The starting design is a 77-residue minibinder that lays two helices against a largely helical patch of its target, a metal-sensitive transcriptional regulator from the Patescibacteria group. All structures and changes in binding described here come from computation, not from experiment.

The target sequence, which may be one domain of the protein, is: MCMEHSRFERHKKTIHHINRIEGQLKVLKRYITEDKPCHDIAHLTASVAESFNALKIRTLEGFVLHELTDKKTSEKKRKEKLTKIINLYK

The starting binder is: MSKKEREIEKMIDELVRILNEMGDLKEEIAELKAKLASQGADPGIERAAEAKKRRLEKLLKRFMSKLEKLKEKIAQQ

Co-folded model of the target and the binder:
């Protein structure tokens, strides 16, 4: 109950994050279409990449908070799941 | 087992300890929320649940920071 509500709230914030990235992508496309200076296009592209990195971190935090902390999971199995995440984000 | 491998195992153990503490906090928060649902609003219970939520958030940030250091350690030659 409490965990389902917290997961729902985290998912809503993640969707807001995605919406912001969609907006950034629309602006980036407009910059390219309007032939903005290469420096401005590069700056915005770097900003979009940072936004995706933040999204990746946020989804990992959600996995940690909601799956890796499950008290029904044995310590051995918890270590296995942790190792899989480490390998995934090498 | 090499020295590097022992150090990595210790870092993994520390991460697991943080996960266990986070799990305990989640159960405590769920218990407090259940009390609010059954007994109605209670500022004391609400404050206790909020304090535990803040601690859980701090542990999550600590976990993420230590995970990043472990990734750096694994990447070393």
């Amino acid at each position: 109950m409490c965990m389902e509500h917290s997961r729902f709230e985290r998912h809503k914030k993640t969707i807001h994050h995605i919406n912001r990235i969609e907006g950034q992508l629309k602006v980036l496309k407009r910059y390219i279409t309007e032939d903005k200076p290469c420096h401005d296009i590069a700056h915005l592209t770097a900003s979009v990449a940072e936004s995706f990195n933040a999204l990746k971190i946020r989804t990992l935090e959600g996995f940690v908070l909601h799956e890796l902390t499950d008290k029904k999971t044995s310590e051995k199995k918890r270590k296995e799941k942790l190792t899989k995440i480490i390998n995934l984000y090498k | 087992m090499s020295k590097k491998e022992r150090e990595i195992e210790k870092m993994i153990d520390e991460l697991v300890r943080i996960l266990n503490e986070m799990g305990d906090l989640k159960e405590e928060i769920a218990e407090l929320k259940a009390k609010l649902a059954s007994q109605g609003a209670d500022p004391g219970i609400e404050r206790a649940a909020e304090a535990k939520k803040r601690r859980l958030e701090k542990l999550l940030k600590r976990f993420m920071s230590k995970l990043e250091k472990l990734k750096e350690k694994i990447a070393q030659q």

On the binder's first helix, I12, L15, V16 and L19 cover a stretch of the target that includes L68, K79 and L82. Around them, binder E9 and D13 form salt bridges with target K79, and binder D24 with target K71. Binder N20 hydrogen-bonds to target R78, and binder K26 to target T69 and the backbone of L65. The second helix brings L60, F63, M64, L67 and L70 against a mostly hydrophobic surface built around the target's L60, V64, L82 and I86. Mutations always refer to the binder.

The first variant, N20K + K33T + L60K + L70K, is predicted to weaken binding. It has no reliable docked position, so only the old contacts offer clues. Two leucines that lay against target V64 and I86 become charged, and a lysine replaces the hydrogen-bond partner of the positive target R78. Any of these could be costly, and the starting design stays.

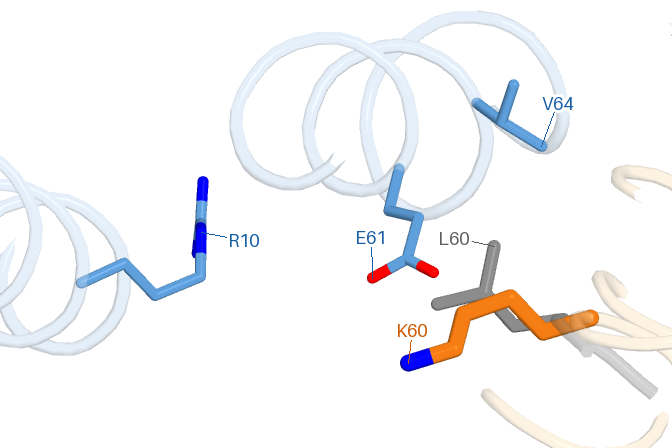
L60K beside target R10, E61 and V64, with the old side chain in gray, the new one in orange and the target's residues in blue. The close-ups each come from a single predicted structure, whose polar contacts are dashed; a bond that most other predictions lack is treated as absent in the text.

With V16I + K33E + L70A + K71M, predicted binding is stronger. The larger I16 keeps target K79 and trades E75 for R78 and L82, while binder M71 adds target I86 to the lysine's contact with Y89. Neither E33 nor A70 engages the target consistently, and binder N20 loses its bond to R78. Better hydrophobic coverage may explain the gain, though no single mutation can be credited. All four carry forward as the best design so far.

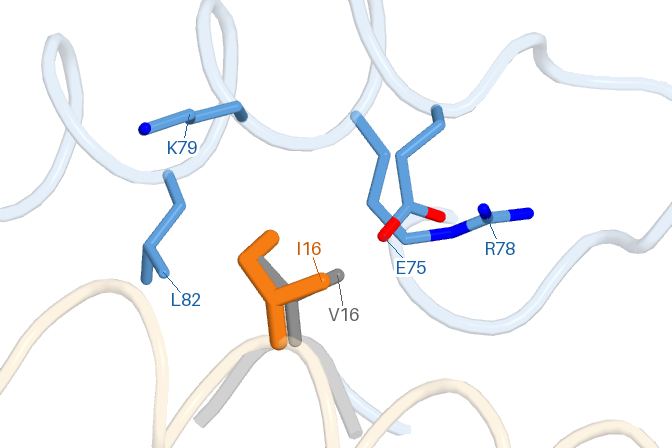
V16I with target E75, R78, K79 and L82.

E50R + L60K is a far poorer predicted binder, and its placement on the target is uncertain. Binder E50 had no lasting contact, whereas binder L60 rested on target V64. Both variants containing L60K lose their docking, which suggests that a charge fits badly here, although it never appears alone.

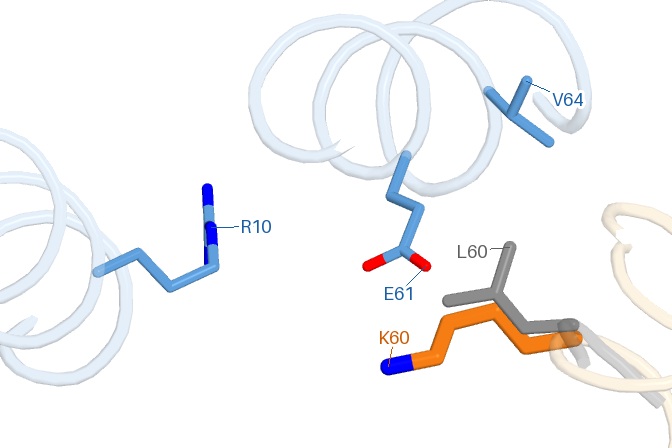
L60K near target R10, E61 and V64.

F63W leaves predicted binding about the same. The tryptophan keeps the phenylalanine's contact with target V64 and also reaches L68 and L82. There seems to be room for a larger ring but no clear reward for it, so F63 stays.

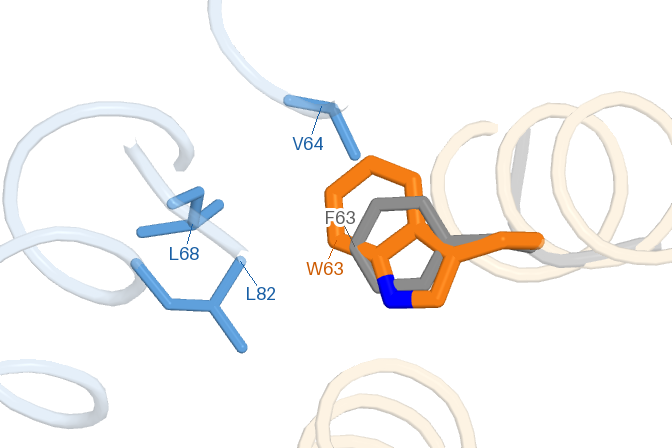
F63W among target V64, L68 and L82.

M22H + G23W + E27W + K53L is expected to reduce affinity sharply, and no dependable complex emerges. Binder M22 sat against target T69, E27 against target K71, and G23 just brushed both. A tryptophan in place of that glycine may crowd the target's loop, but the other mutations could share the blame.

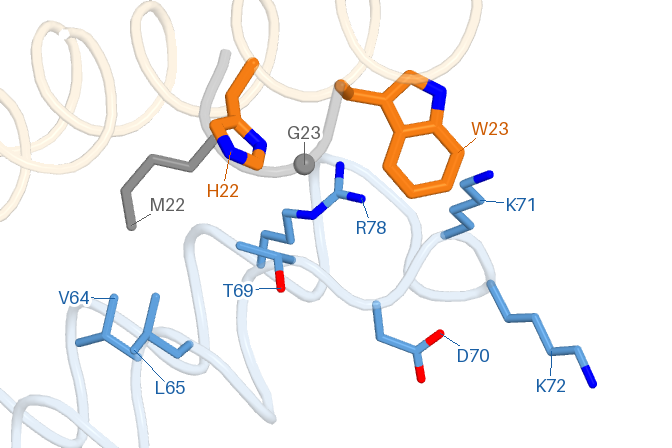
G23W and M22H by target L65, T69, D70, K71 and R78.

Predicted affinity hardly moves with E33M + E57A. The methionine finds target C2, which the glutamate did not hold, and binder position 57 has no regular partner before or after. An extra contact out at the target's N-terminus appears to be worth little, and neither mutation is kept.

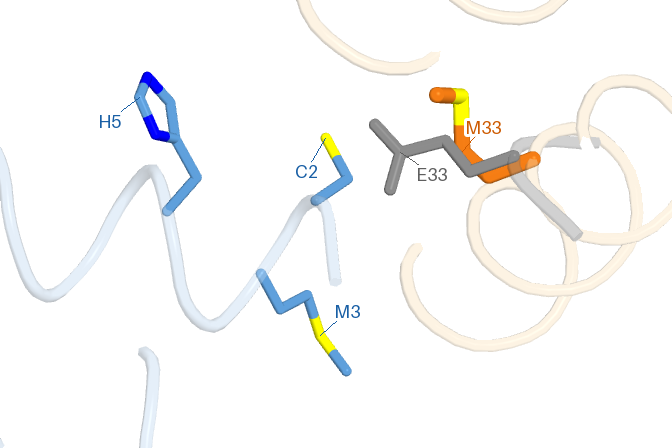
E33M near target C2, M3 and H5.

I12F also makes no clear difference to predicted binding. The isoleucine touched target K79, and the ring extends across L82, T83 and I86 as well. Meanwhile binder D13 loses its salt bridge with K79, which may offset the wider coverage. The isoleucine remains.

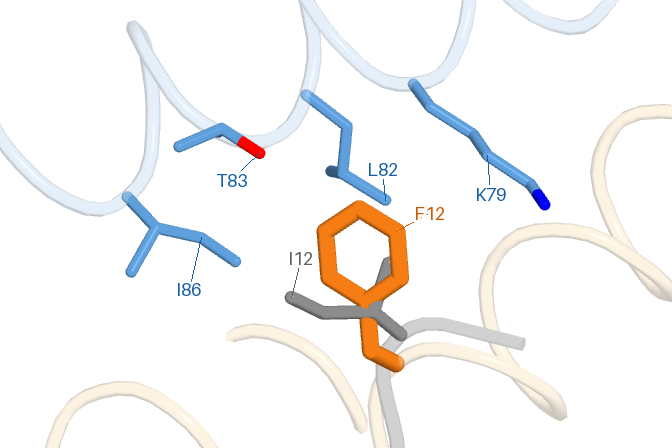
I12F against target K79, L82, T83 and I86.

M64R is predicted to weaken binding. The methionine lay against target L60 and E61. The arginine forms a salt bridge with E61 and touches I57, but leaves target L60, and binder M71 slips off target I86. A charge pair at the surface, competing with water, plausibly fails to repay the lost hydrophobic contact.

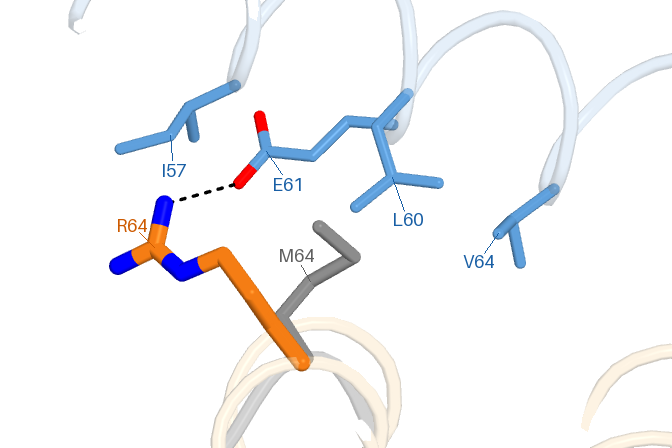
M64R with target I57, L60, E61 and V64.

For L15M + E50P + L60I + F63Y, predicted binding is much weaker. Binder M15 still meets target L82, but the second helix loses much of its grip. I60 leaves target V64 and only grazes M3 and L65, Y63 holds nothing consistently, and binder L56 comes away from target L65. Position 50 is still out of contact, but a proline there could distort the helix, since it cannot donate a backbone hydrogen bond.

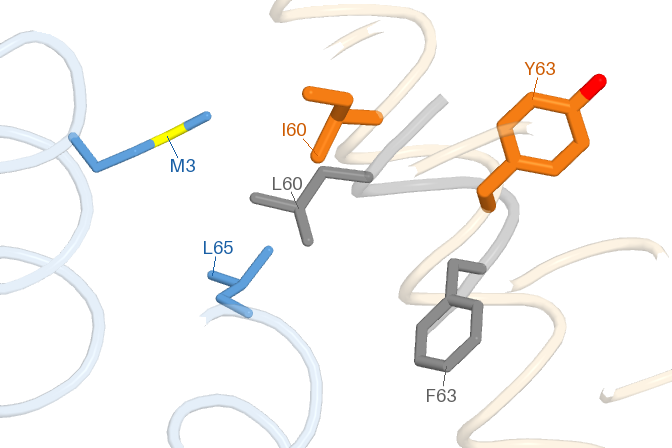
L60I and F63Y with target M3 and L65, with the old binder overlaid on the new pose.

I74V is expected to enhance affinity. The valine touches the same target residues as the isoleucine, I86 and K90, while binder I12 gains target I86 and binder A75 gains K90. Removing one methylene group may let the helices settle more snugly here. This variant becomes the best design so far.

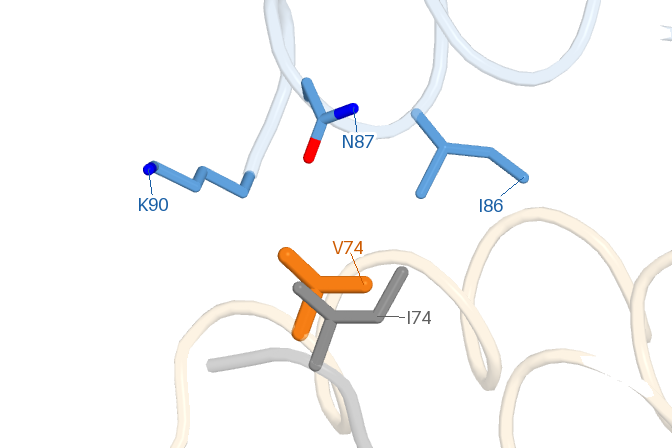
I74V beside target I86, N87 and K90.

I12Y + M22L + L60Y + M64R is a poorer predicted binder. Y12 adds target T83, L22 keeps T69, and Y60 adds L65 as binder L56 loses it. R64 gives up target L60 and E61 for I57, this time without a salt bridge. Since M64R was unfavorable alone, it is a reasonable suspect.

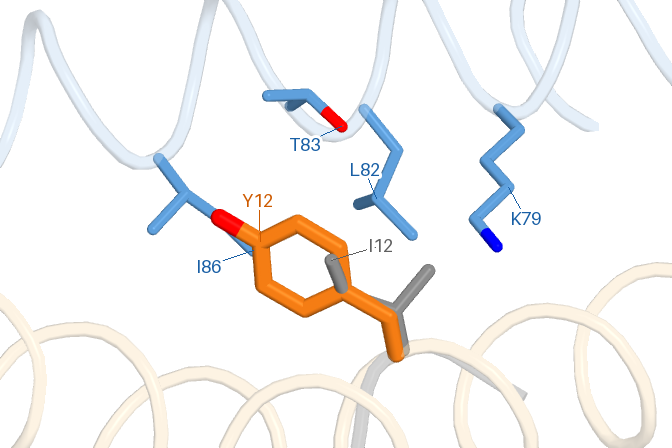
I12Y with target K79, L82, T83 and I86.

Predicted binding is also weaker for I12Q + M64V. The glutamine hydrogen-bonds to target T83 and stays by I86, but drops the isoleucine's contact with K79. The valine keeps target L60 and E61 and adds I57, while binder A75 loses target K90. These exchanges don't reveal which mutation is responsible.

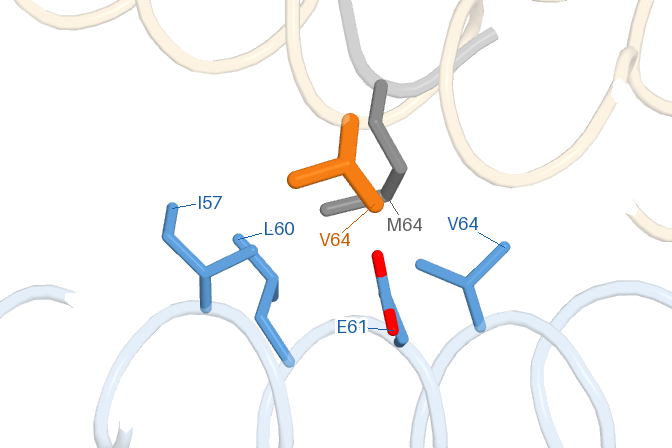
M64V by target I57, L60, E61 and V64.

L15W + L19V + N20R + M64R is predicted to weaken binding greatly, leaving no trustworthy model of the complex. Binder L15 rested on target L82, L19 on L68 and R78, and N20 was hydrogen-bonded to E75. Enlarging one leucine and shortening the other may spoil the first helix's fit, on top of the arginine at 64 that has already fared poorly.

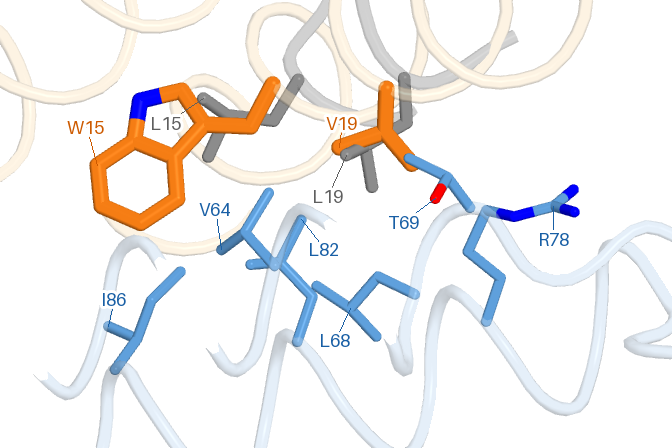
L19V and L15W among target V64, L68, R78, L82 and I86.

M64V by itself is expected to reduce affinity substantially. Again the valine adds target I57 to the methionine's contacts with L60 and E61. Binder K61 even gains a salt bridge with target E61, though binder A75 loses target K90. The contacts don't explain so large a drop. It does suggest that valine was the liability in I12Q + M64V.

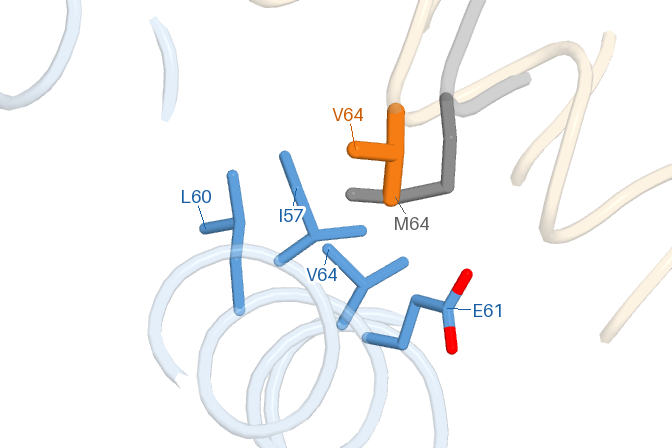
M64V alone, with target I57, L60, E61 and V64.

M64V + L67A is a much better predicted binder. Binder V64 now touches target I57 and E61 but no longer L60, and A67 only skims target L60 and I86, which the leucine pressed against. Elsewhere, binder I12 shifts from target I86 to L82, binder M22 reaches target V64, and N20 regains its bond to R78. Binder L56 and V74 lose target L65 and I86, respectively.

The comparison with M64V alone shows that L67A turns a large predicted loss into a large gain. Positions 64 and 67 are about one helical turn apart, so trimming the leucine may let the helix seat in a way that suits the valine. L67A is not tested separately, and the pair carries forward in the best design so far.

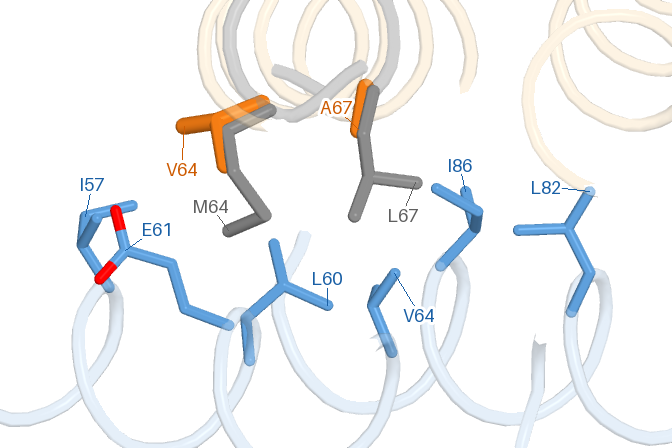
M64V and L67A facing target I57, L60, E61, V64, L82 and I86.

With L19I + K26G + F63Y + E68P, predicted binding is far weaker and the docking is unresolved. Glycine cannot make the side-chain hydrogen bonds of binder K26 to target T69 and the L65 backbone. Proline enters a helix where binder E68 met target I57. The other two mutations alter residues that touched target L68, R78, V64 and L82, so there are several possible causes.

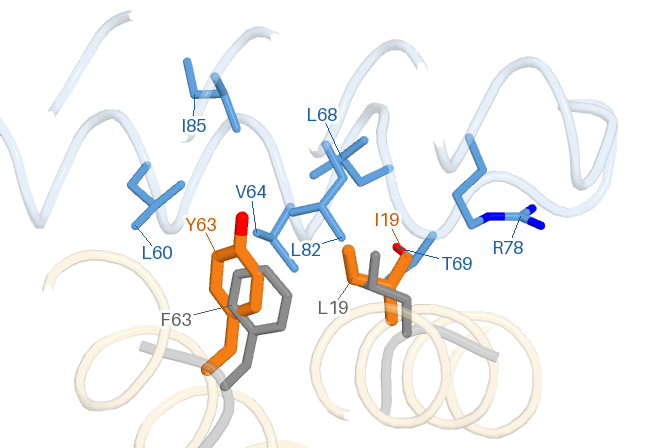
L19I and F63Y near target V64, L68, R78 and L82, with the variant superimposed on the earlier design's pose.

L15Q + E27G + F63I + V74I is expected to cut affinity severely, and it too finds no convincing position. Binder L15 and F63 both covered target L82, so making one polar and shrinking the other probably undermines that patch. The variant also removes the side chain that met target K71 and reverses the favorable I74V next to target K90.

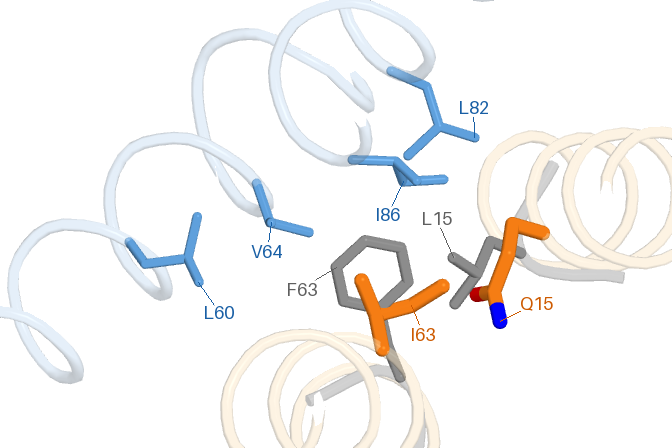
F63I and L15Q with target L60, V64, L82 and I86.

E9F + I16P + E33L + V74A is predicted to weaken binding markedly, with no credible bound arrangement. Phenylalanine cannot replace binder E9's salt bridge to target K79, and alanine offers target K90 less surface. Position 33 was not in lasting contact. Proline may be the most disruptive change, landing within the first helix where I16 met target R78, K79 and L82.

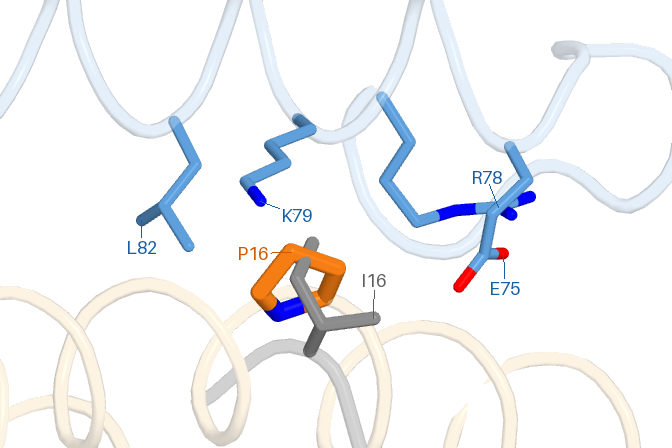
I16P by target E75, R78, K79 and L82, with the variant superimposed on the earlier design's pose.

The best design overall carries V16I + K33E + M64V + L67A + L70A + K71M + I74V. It is a far better predicted binder than the start, and its interface is modelled with confidence.

Its sequence is: MSKKEREIEKMIDELIRILNEMGDLKEEIAELEAKLASQGADPGIERAAEAKKRRLEKLLKRFVSKAEKAMEKVAQQ

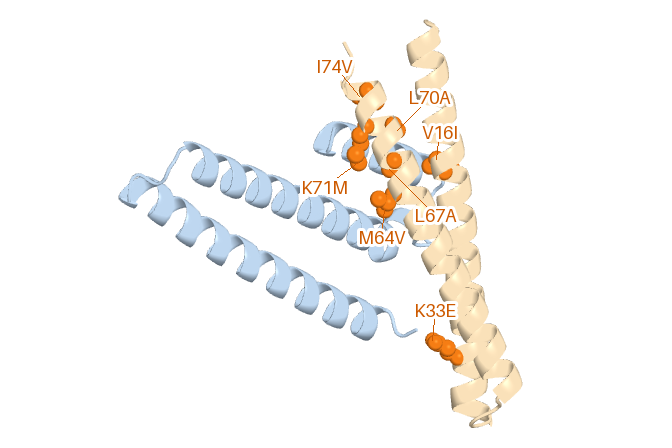
The final complex, with the target in pale blue, the binder in pale orange and the side chains that differ from the start as orange spheres.

Against this target, the predictions favor a hydrophobic center with polar contacts around it. On the binder's first helix, I12, L15, I16 and L19 cover target L68, L82 and the long side chains of R78 and K79. Acidic residues at binder 9, 13 and 24 pair with target lysines, while N20 and K26 supply hydrogen bonds. On the second helix, leucine at 60 and an aromatic ring at 63 cover target V64, and methionine at 71 spans target I86, Y89 and K90.

Further along that second helix, the predictions favor small side chains: valine at 74, and valine at 64 only together with alanine at 67. Larger rings at binder 12 or 63 add contacts without a clear predicted gain. They disfavor arginine at 64 and, less certainly because these come only in combinations, lysine at 60, prolines within the helices, bulk at 23 and a polar residue at 15. Throughout, how neighboring side chains fit together appears to matter more than how much of the target each one touches.